Designing a minibinder against a Zixibacteria RNase H domain

A phenylalanine on a β-strand, with nonpolar helical residues nearby, marks the binding site on this target, an RNase H type-1 domain-containing protein from the candidate division Zixibacteria. All structures and binding effects described here are inferred by computation rather than observed.

Target sequence: MECFFTSFIREKVSEDGKNALISFTIPDHGIVFRASFKGTVKEVEYAALLALLEFVELNPQLFKNKTLEIYSDSFTLVNQVNRRMYCSKDLEPFRNMALLMQKKIPYSLNLIPVTDNPAMQAIGIANA

Starting binder sequence: MSKKIKITYKKEKLKSGSIKFKIDFEVDGFTFSFERIDVSLKDIKIQGKFVAKSFEKLIELFKKQ

Co-folded model of the target and the binder:
Amino acid sequence: MECFFTSFIREKVSEDGKNALISFTIPDHGIVFRASFKGTVKEVEYAALLALLEFVELNPQLFKNKTLEIYSDSFTLVNQVNRRMYCSKDLEPFRNMALLMQKKIPYSLNLIPVTDNPAMQAIGIANA
Amino acid sequence: MSKKIKITYKKEKLKSGSIKFKIDFEVDGFTFSFERIDVSLKDIKIQGKFVAKSFEKLIELFKKQ
């Protein structure tokens, strides 16, 4: 079952804790989720992933005995979660949570170009 | 008040003929929306409550950063 997530930074001027949008999509269920969020660029990316995983965990009737193919347009996040890249100490709690949830939710995490990410299209619709 | 949830529901017929329901939430200054297609209004209301509760927990996790 394919799942997609992304984040989008609305404002870049004078901020730590930038205003952002996060989204995930699950086309097989016609699910689109969007939320406003604040954090650093990397924290916001992890927030999108964890929102997706939390939703899956709380809705087992939709995902019973399914392996998820999760797609991200973040090179760094994908490689940090897959343990192919250094993860800074301030991001480790989020990366480690995603790995912990992987024990209960069988998923793979894969990279795609941002232009191919349906979750980015969902963000564009929210702004319209 | 520690949590204040504002929920609105919208229905839209898509070009494909499918029915899309959208739920918008506001909790503690955070806004989010959840959409589903080809589900009943009753079902999306139930799922929307679960989504709202789960997202409140997630927001608190990131606030403690």

The 65-residue binder pairs its third strand with target residues 32 to 36 and lays its helix against the neighbouring surface. Mutations always refer to the binder, and each trial is compared with the parent, the best design up to that point.

1. Thr31Pro+Gln65Asn replaces a threonine that hydrogen-bonds to target Ser36 and a glutamine that contacts target Glu43 and Phe94. Predicted affinity is maintained, and the parent stays. Pro31 keeps a backbone bond to target Ser36, while the shorter Asn65 only grazes the target. The lost polar contacts appear dispensable.

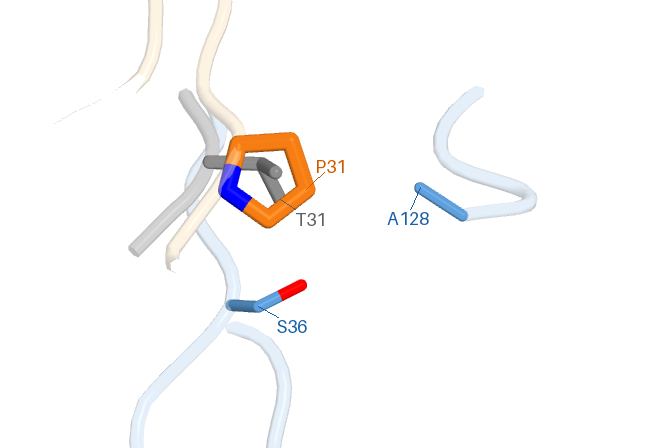
Thr31Pro near target Ser36 and Ala128, with the old side chain gray, the new one orange and target residues blue. Throughout, dashed lines are the polar contacts of just the one model drawn; a bond that most other predictions lack is treated as absent in the text.

2. Glu35Ala+Phe55Asp removes a salt bridge to target Arg34 and a ring resting on target Ile22, Phe33 and Ala35. The binder bearing both is predicted to bind worse than the parent and is dropped. No reliable pose emerges. Burying a carboxylate among nonpolar residues is a plausible cost, although the mutations are not separated.

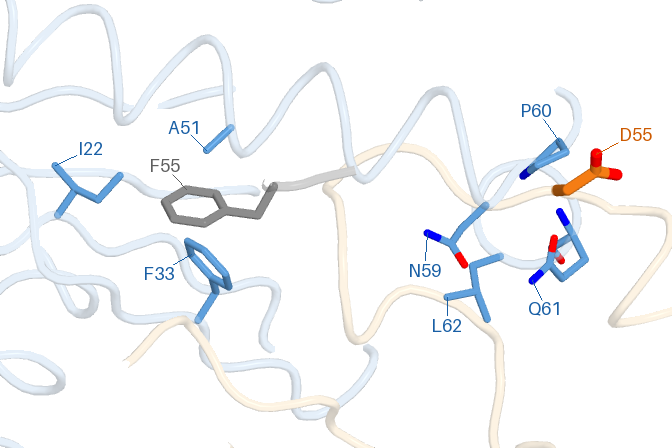
Phe55Asp, overlaid on the parent's pose, near target Ile22, Phe33 and Ala51.

3. Glu35Leu+Phe55His changes the same salt-bridging glutamate and packed phenylalanine. The variant gives a predicted loss of affinity and is discarded. Its placement is again uncertain. Histidine retains a ring but is polar, so it may suit this hydrophobic patch poorly.

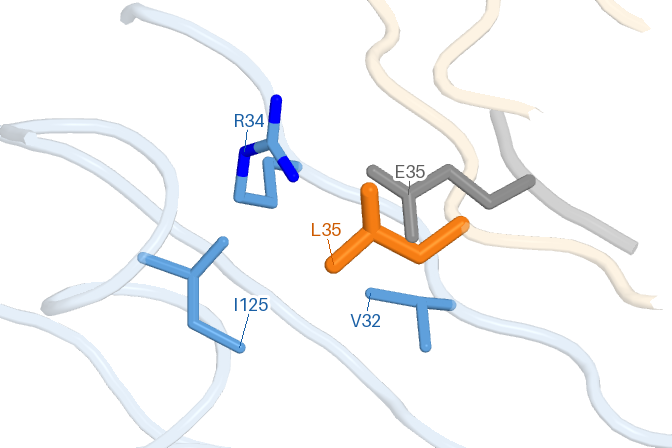
Glu35Leu, overlaid on the parent's pose, near target Val32, Arg34 and Ile125.

4. Lys22Ile+Ser33Thr replaces a lysine lying near the like-charged target Arg34 and a serine hydrogen-bonded to that arginine. This binder matches the parent in predicted binding and is not retained. Ile22 makes no lasting contact, and Thr33 keeps only the backbone bond. Any relief of repulsion seems small or offset.

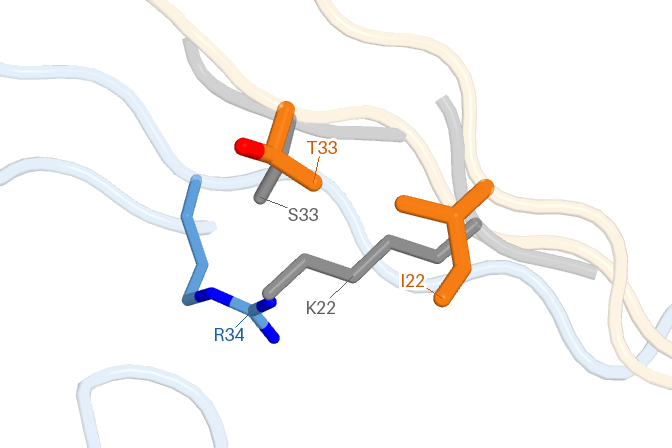
Lys22Ile+Ser33Thr beside target Arg34.

5. Ser54Val alters a helix residue that just brushes target Glu54 and Leu58. According to the model, recognition probably remains intact, and the parent stands. Val54 packs against target Ala51, Glu54 and Phe55, but binder Phe55 loses contact with target Ile22 and Phe33. New packing may simply displace old.

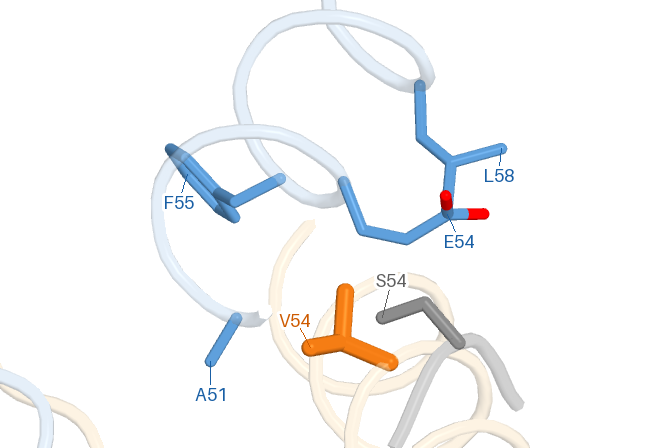
Ser54Val among target Ala51, Glu54, Phe55 and Leu58.

6. Ser33Val+Lys57Arg changes the serine bonded to target Arg34 and a lysine with no stable target contact. Relative to the parent, the pair is predicted to favor complex formation, and it is carried forward. Val33 keeps the backbone bond and packs against target Arg34, while Arg57 forms a salt bridge with target Glu54. Valine's preference for strands and the new charge pair could each contribute.

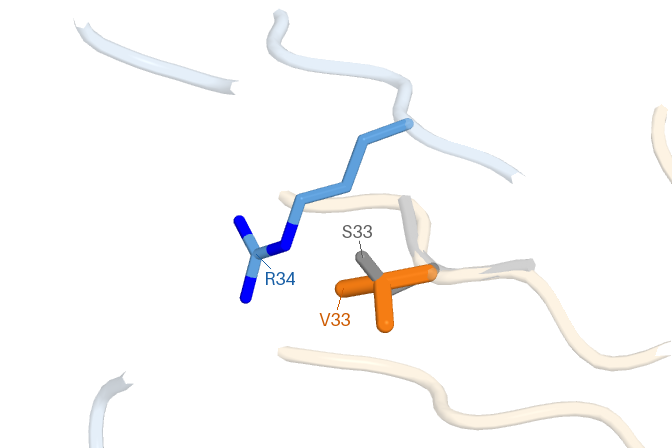
Ser33Val beside target Arg34.

7. Phe32Ala+Phe50Lys replaces two rings, the first against target Phe33 and Ala35, the second against target Leu58. Predicted affinity improves greatly, and this variant becomes the parent. Ala32 reaches the same partners with just a methyl group, and Lys50 hydrogen-bonds to the backbone of target Leu58. Binder Phe30 gains contact with target Ser36 and Lys38, and binder Phe34 with target Phe33. Less bulk may let the strands settle together, but neither mutation is tested alone.

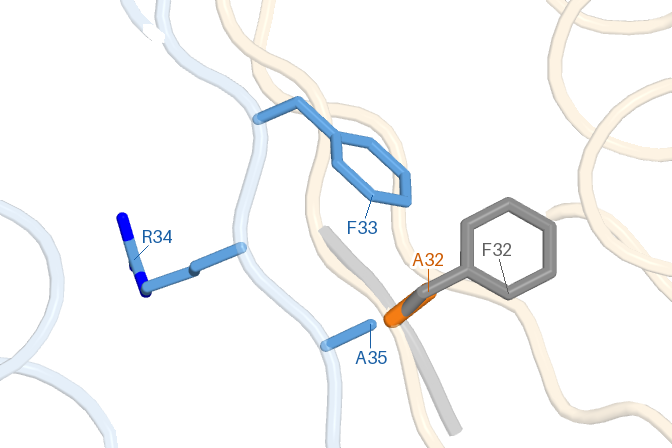
Phe32Ala facing target Phe33, Arg34 and Ala35.

8. Leu58Phe+Phe62Leu exchanges two helix side chains. The leucine touches target Phe37, Ala47, Leu50 and Ala51, and the phenylalanine spans target Phe37, Glu43, Tyr46, Ala47, Leu50 and Phe94. The resulting binder is expected to bind far worse, so the parent stays. Phe58 reaches target Ile22 but leaves target Leu50, and Leu62 keeps only target Phe37. The swap preserves composition, which suggests that the placement of bulk matters.

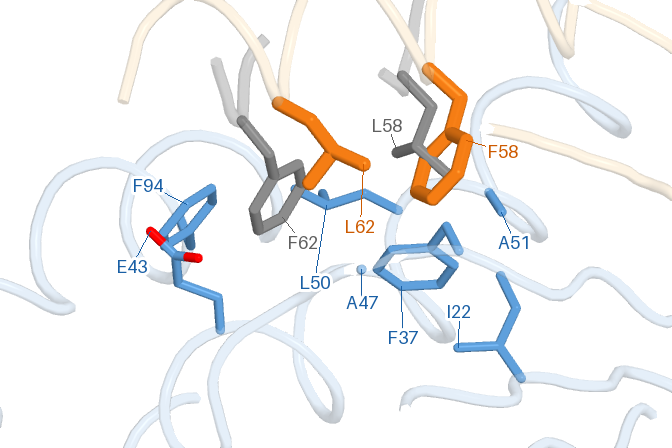
Leu58Phe+Phe62Leu among target Ile22, Phe37, Glu43, Ala47, Leu50, Ala51 and Phe94.

9. Phe25Trp+Thr31Glu changes a ring at the fringe of target Phe33 and the threonine paired with target Ser36. The prediction is parity, and the variant is set aside. Trp25 packs on target Phe33 as binder Ala32 loses that contact, perhaps an even trade. Glu31 preserves the bonds to target Ser36, consistent with pairing that depends mainly on the backbone.

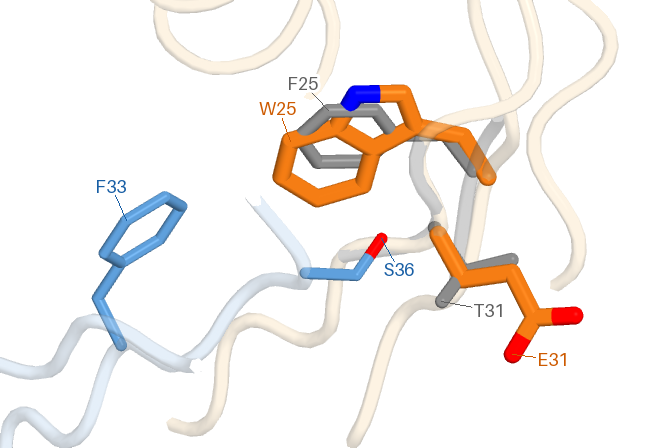
Phe25Trp+Thr31Glu near target Phe33 and Ser36.

10. Phe30Met+Ala32Ser replaces the ring lying over target Ser36, Phe37 and Lys38 and the methyl facing target Phe33 and Ala35. This binder underperforms the parent in predicted binding and is dropped. Met30 trades target Lys38 for Lys18, while Ser32 keeps the same neighbours. Losing a flat aromatic face, or placing a hydroxyl in nonpolar surroundings, could be responsible.

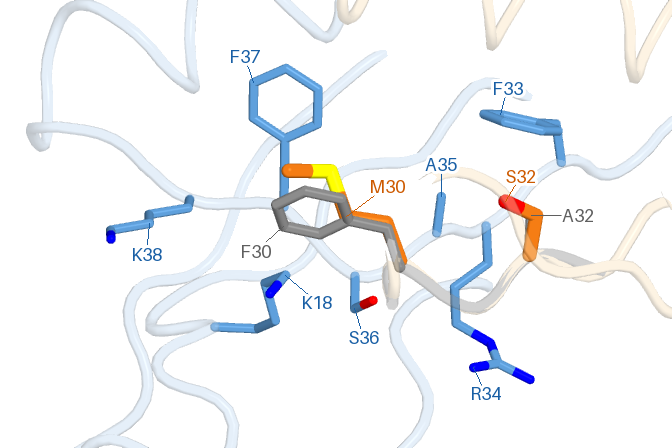
Phe30Met+Ala32Ser near target Lys18, Phe33, Ala35, Ser36, Phe37 and Lys38.

11. Phe34Ser+Val51Leu alters two residues that both pack against target Phe33 and Phe55, with the ring also reaching target Ile31. In the model, the pair impairs recognition severely, and it is not kept. Ser34 bonds to the backbone of target Val32 but gives up the packing, and Leu51 retains only target Phe33. One hydrogen bond probably cannot repay a disrupted hydrophobic cluster.

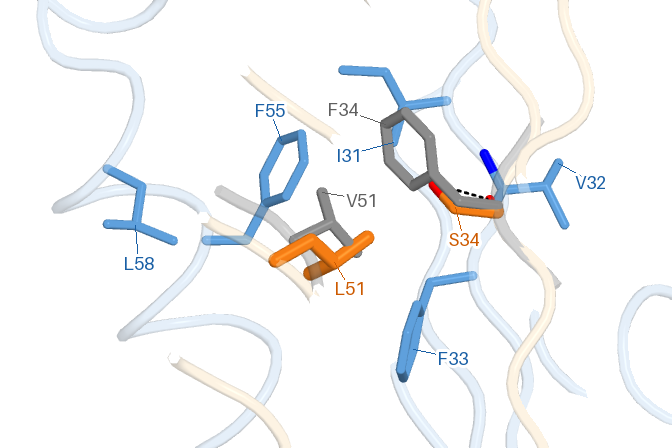
Phe34Ser+Val51Leu near target Ile31, Val32, Phe33, Phe55 and Leu58.

12. Glu35Lys+Leu61Val reverses the charge paired with target Arg34 and shortens a leucine touching target Phe94 and Met97. Predicted complex formation is essentially unaffected, and the parent remains. Lys35 loses the salt bridge but keeps its backbone bond to target Val32, and Val61 retains both partners. The bridge thus seems expendable, pointing to binder position 55 as the likelier problem in trials 2 and 3.

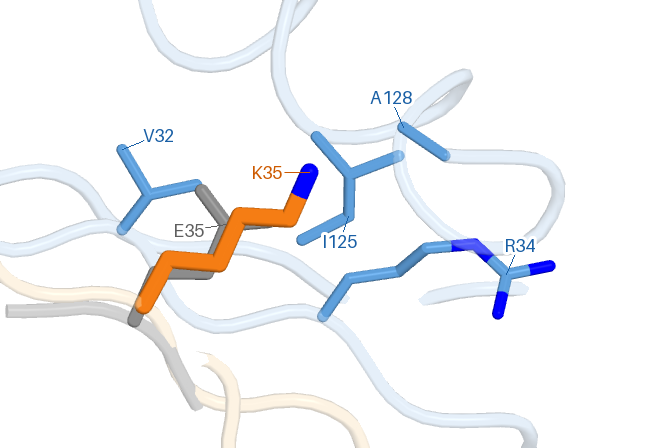
Glu35Lys near target Val32, Arg34, Ile125 and Ala128.

13. Glu35Met+Val51Met replaces the same glutamate and the valine against target Phe33 and Phe55. Computed affinity holds steady, and the variant is not adopted. Met35 packs on target Val32 and Ile125, and Met51 keeps both aromatic partners. This tolerance of a larger residue at 51 suggests, without proving, that Phe34Ser drives the loss in trial 11.

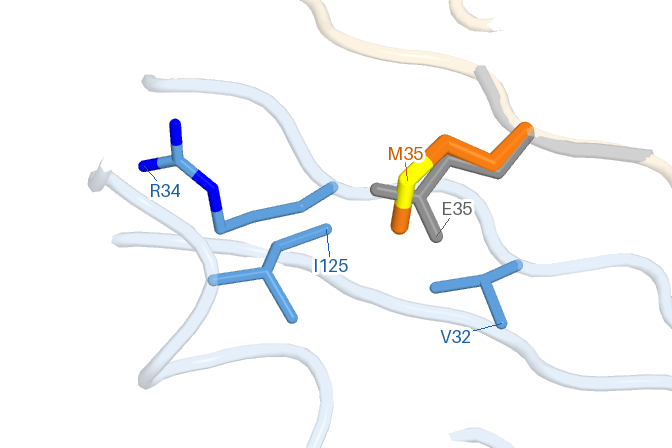
Glu35Met near target Val32, Arg34 and Ile125.

14. Phe30Ile+Phe62Leu removes two rings that share target Phe37, one also covering target Ser36 and Lys38, the other extending across the target helices. The binder is predicted to bind less well than the parent and is discarded. Ile30 touches only target Phe37, and Leu62 only target Ala47 and Phe94. Aliphatic side chains apparently cover too little surface here, though each position is only ever changed alongside another.

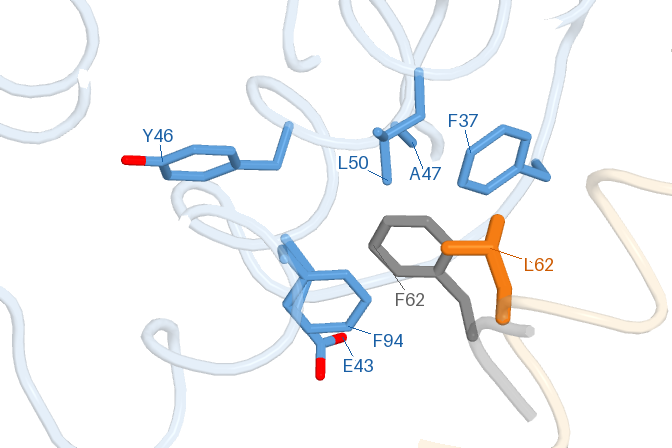
Phe62Leu among target Phe37, Glu43, Tyr46, Ala47, Leu50 and Phe94.

15. Leu61Phe enlarges the residue resting on target Phe94 and Met97. The variant yields a predicted gain in affinity and becomes the parent. Phe61 keeps both contacts and adds target Leu50, probably filling space that leucine and valine leave open. As the sole mutation, it can take the credit.

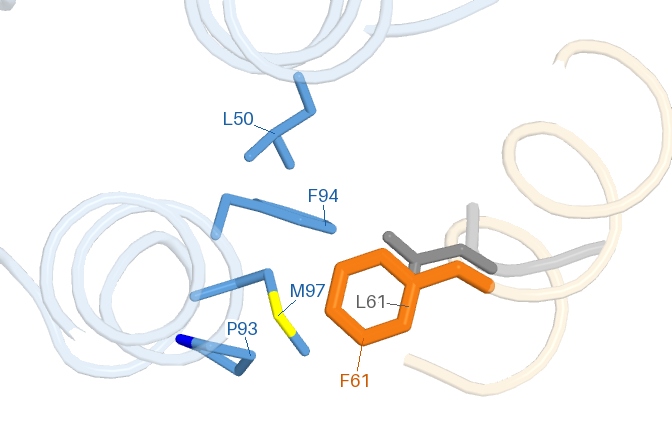
Leu61Phe near target Leu50, Pro93, Phe94 and Met97.

16. Thr31Pro+Phe34Leu changes the threonine bonded to target Ser36 and the ring against target Ile31, Phe33 and Phe55. This binder equals the parent in modelled binding, and the parent is kept. Pro31 again preserves a backbone bond. Leu34 loses target Ile31 but holds both phenylalanines, unlike serine, so hydrophobic bulk seems to matter more than aromaticity.

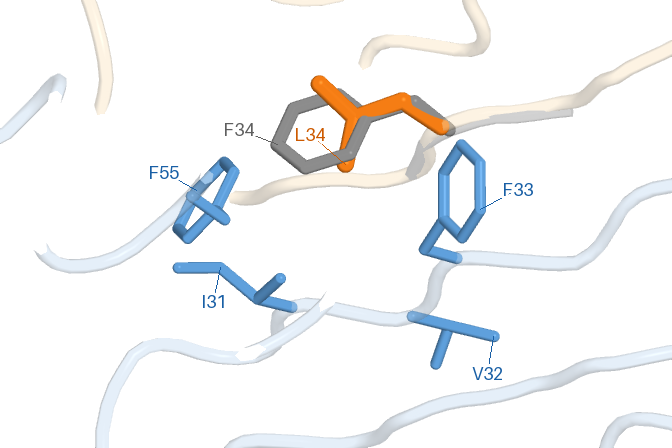
Phe34Leu near target Ile31, Val32, Phe33 and Phe55.

The best design comes from trial 15 and carries Phe32Ala+Ser33Val+Phe50Lys+Lys57Arg+Leu61Phe. Its interface is confidently modelled, and it is predicted to bind far better than the starting binder.

Final sequence: MSKKIKITYKKEKLKSGSIKFKIDFEVDGFTAVFERIDVSLKDIKIQGKKVAKSFERLIEFFKKQ

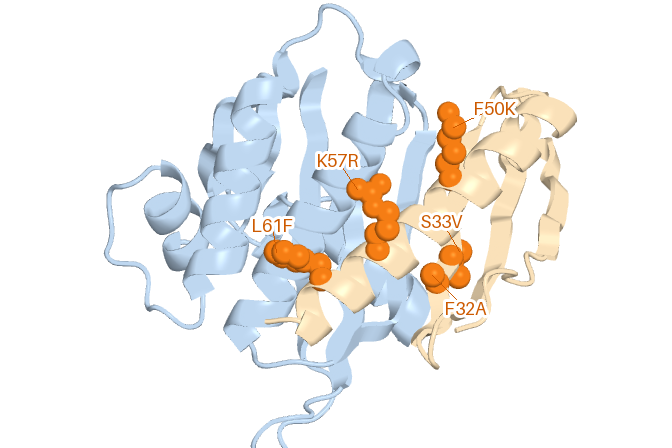
The final complex, with the target pale blue, the binder pale orange and side chains that differ from the start as orange spheres.

The predictions favor a binder that pairs through its backbone with target Val32, Arg34 and Ser36 and covers the adjoining hydrophobic surface. Around target Phe33 and Phe55, they favor phenylalanine or leucine at binder position 34, valine or methionine at 51, and phenylalanine at 55. Across target Phe37, Leu50, Phe94 and Met97, they favor phenylalanines at binder positions 30, 61 and 62, with leucine at 58. Binder Ala32 with Lys50, and Val33 with Arg57, are supported as pairs, although the Arg57 salt bridge is not among the final contacts. Binder positions 31 and 35 accept varied side chains. The changes to avoid, all inferred from paired mutations, are polar residues at binder positions 34 and 55, and possibly 32, and aliphatic replacements for the rings at 30 and 62.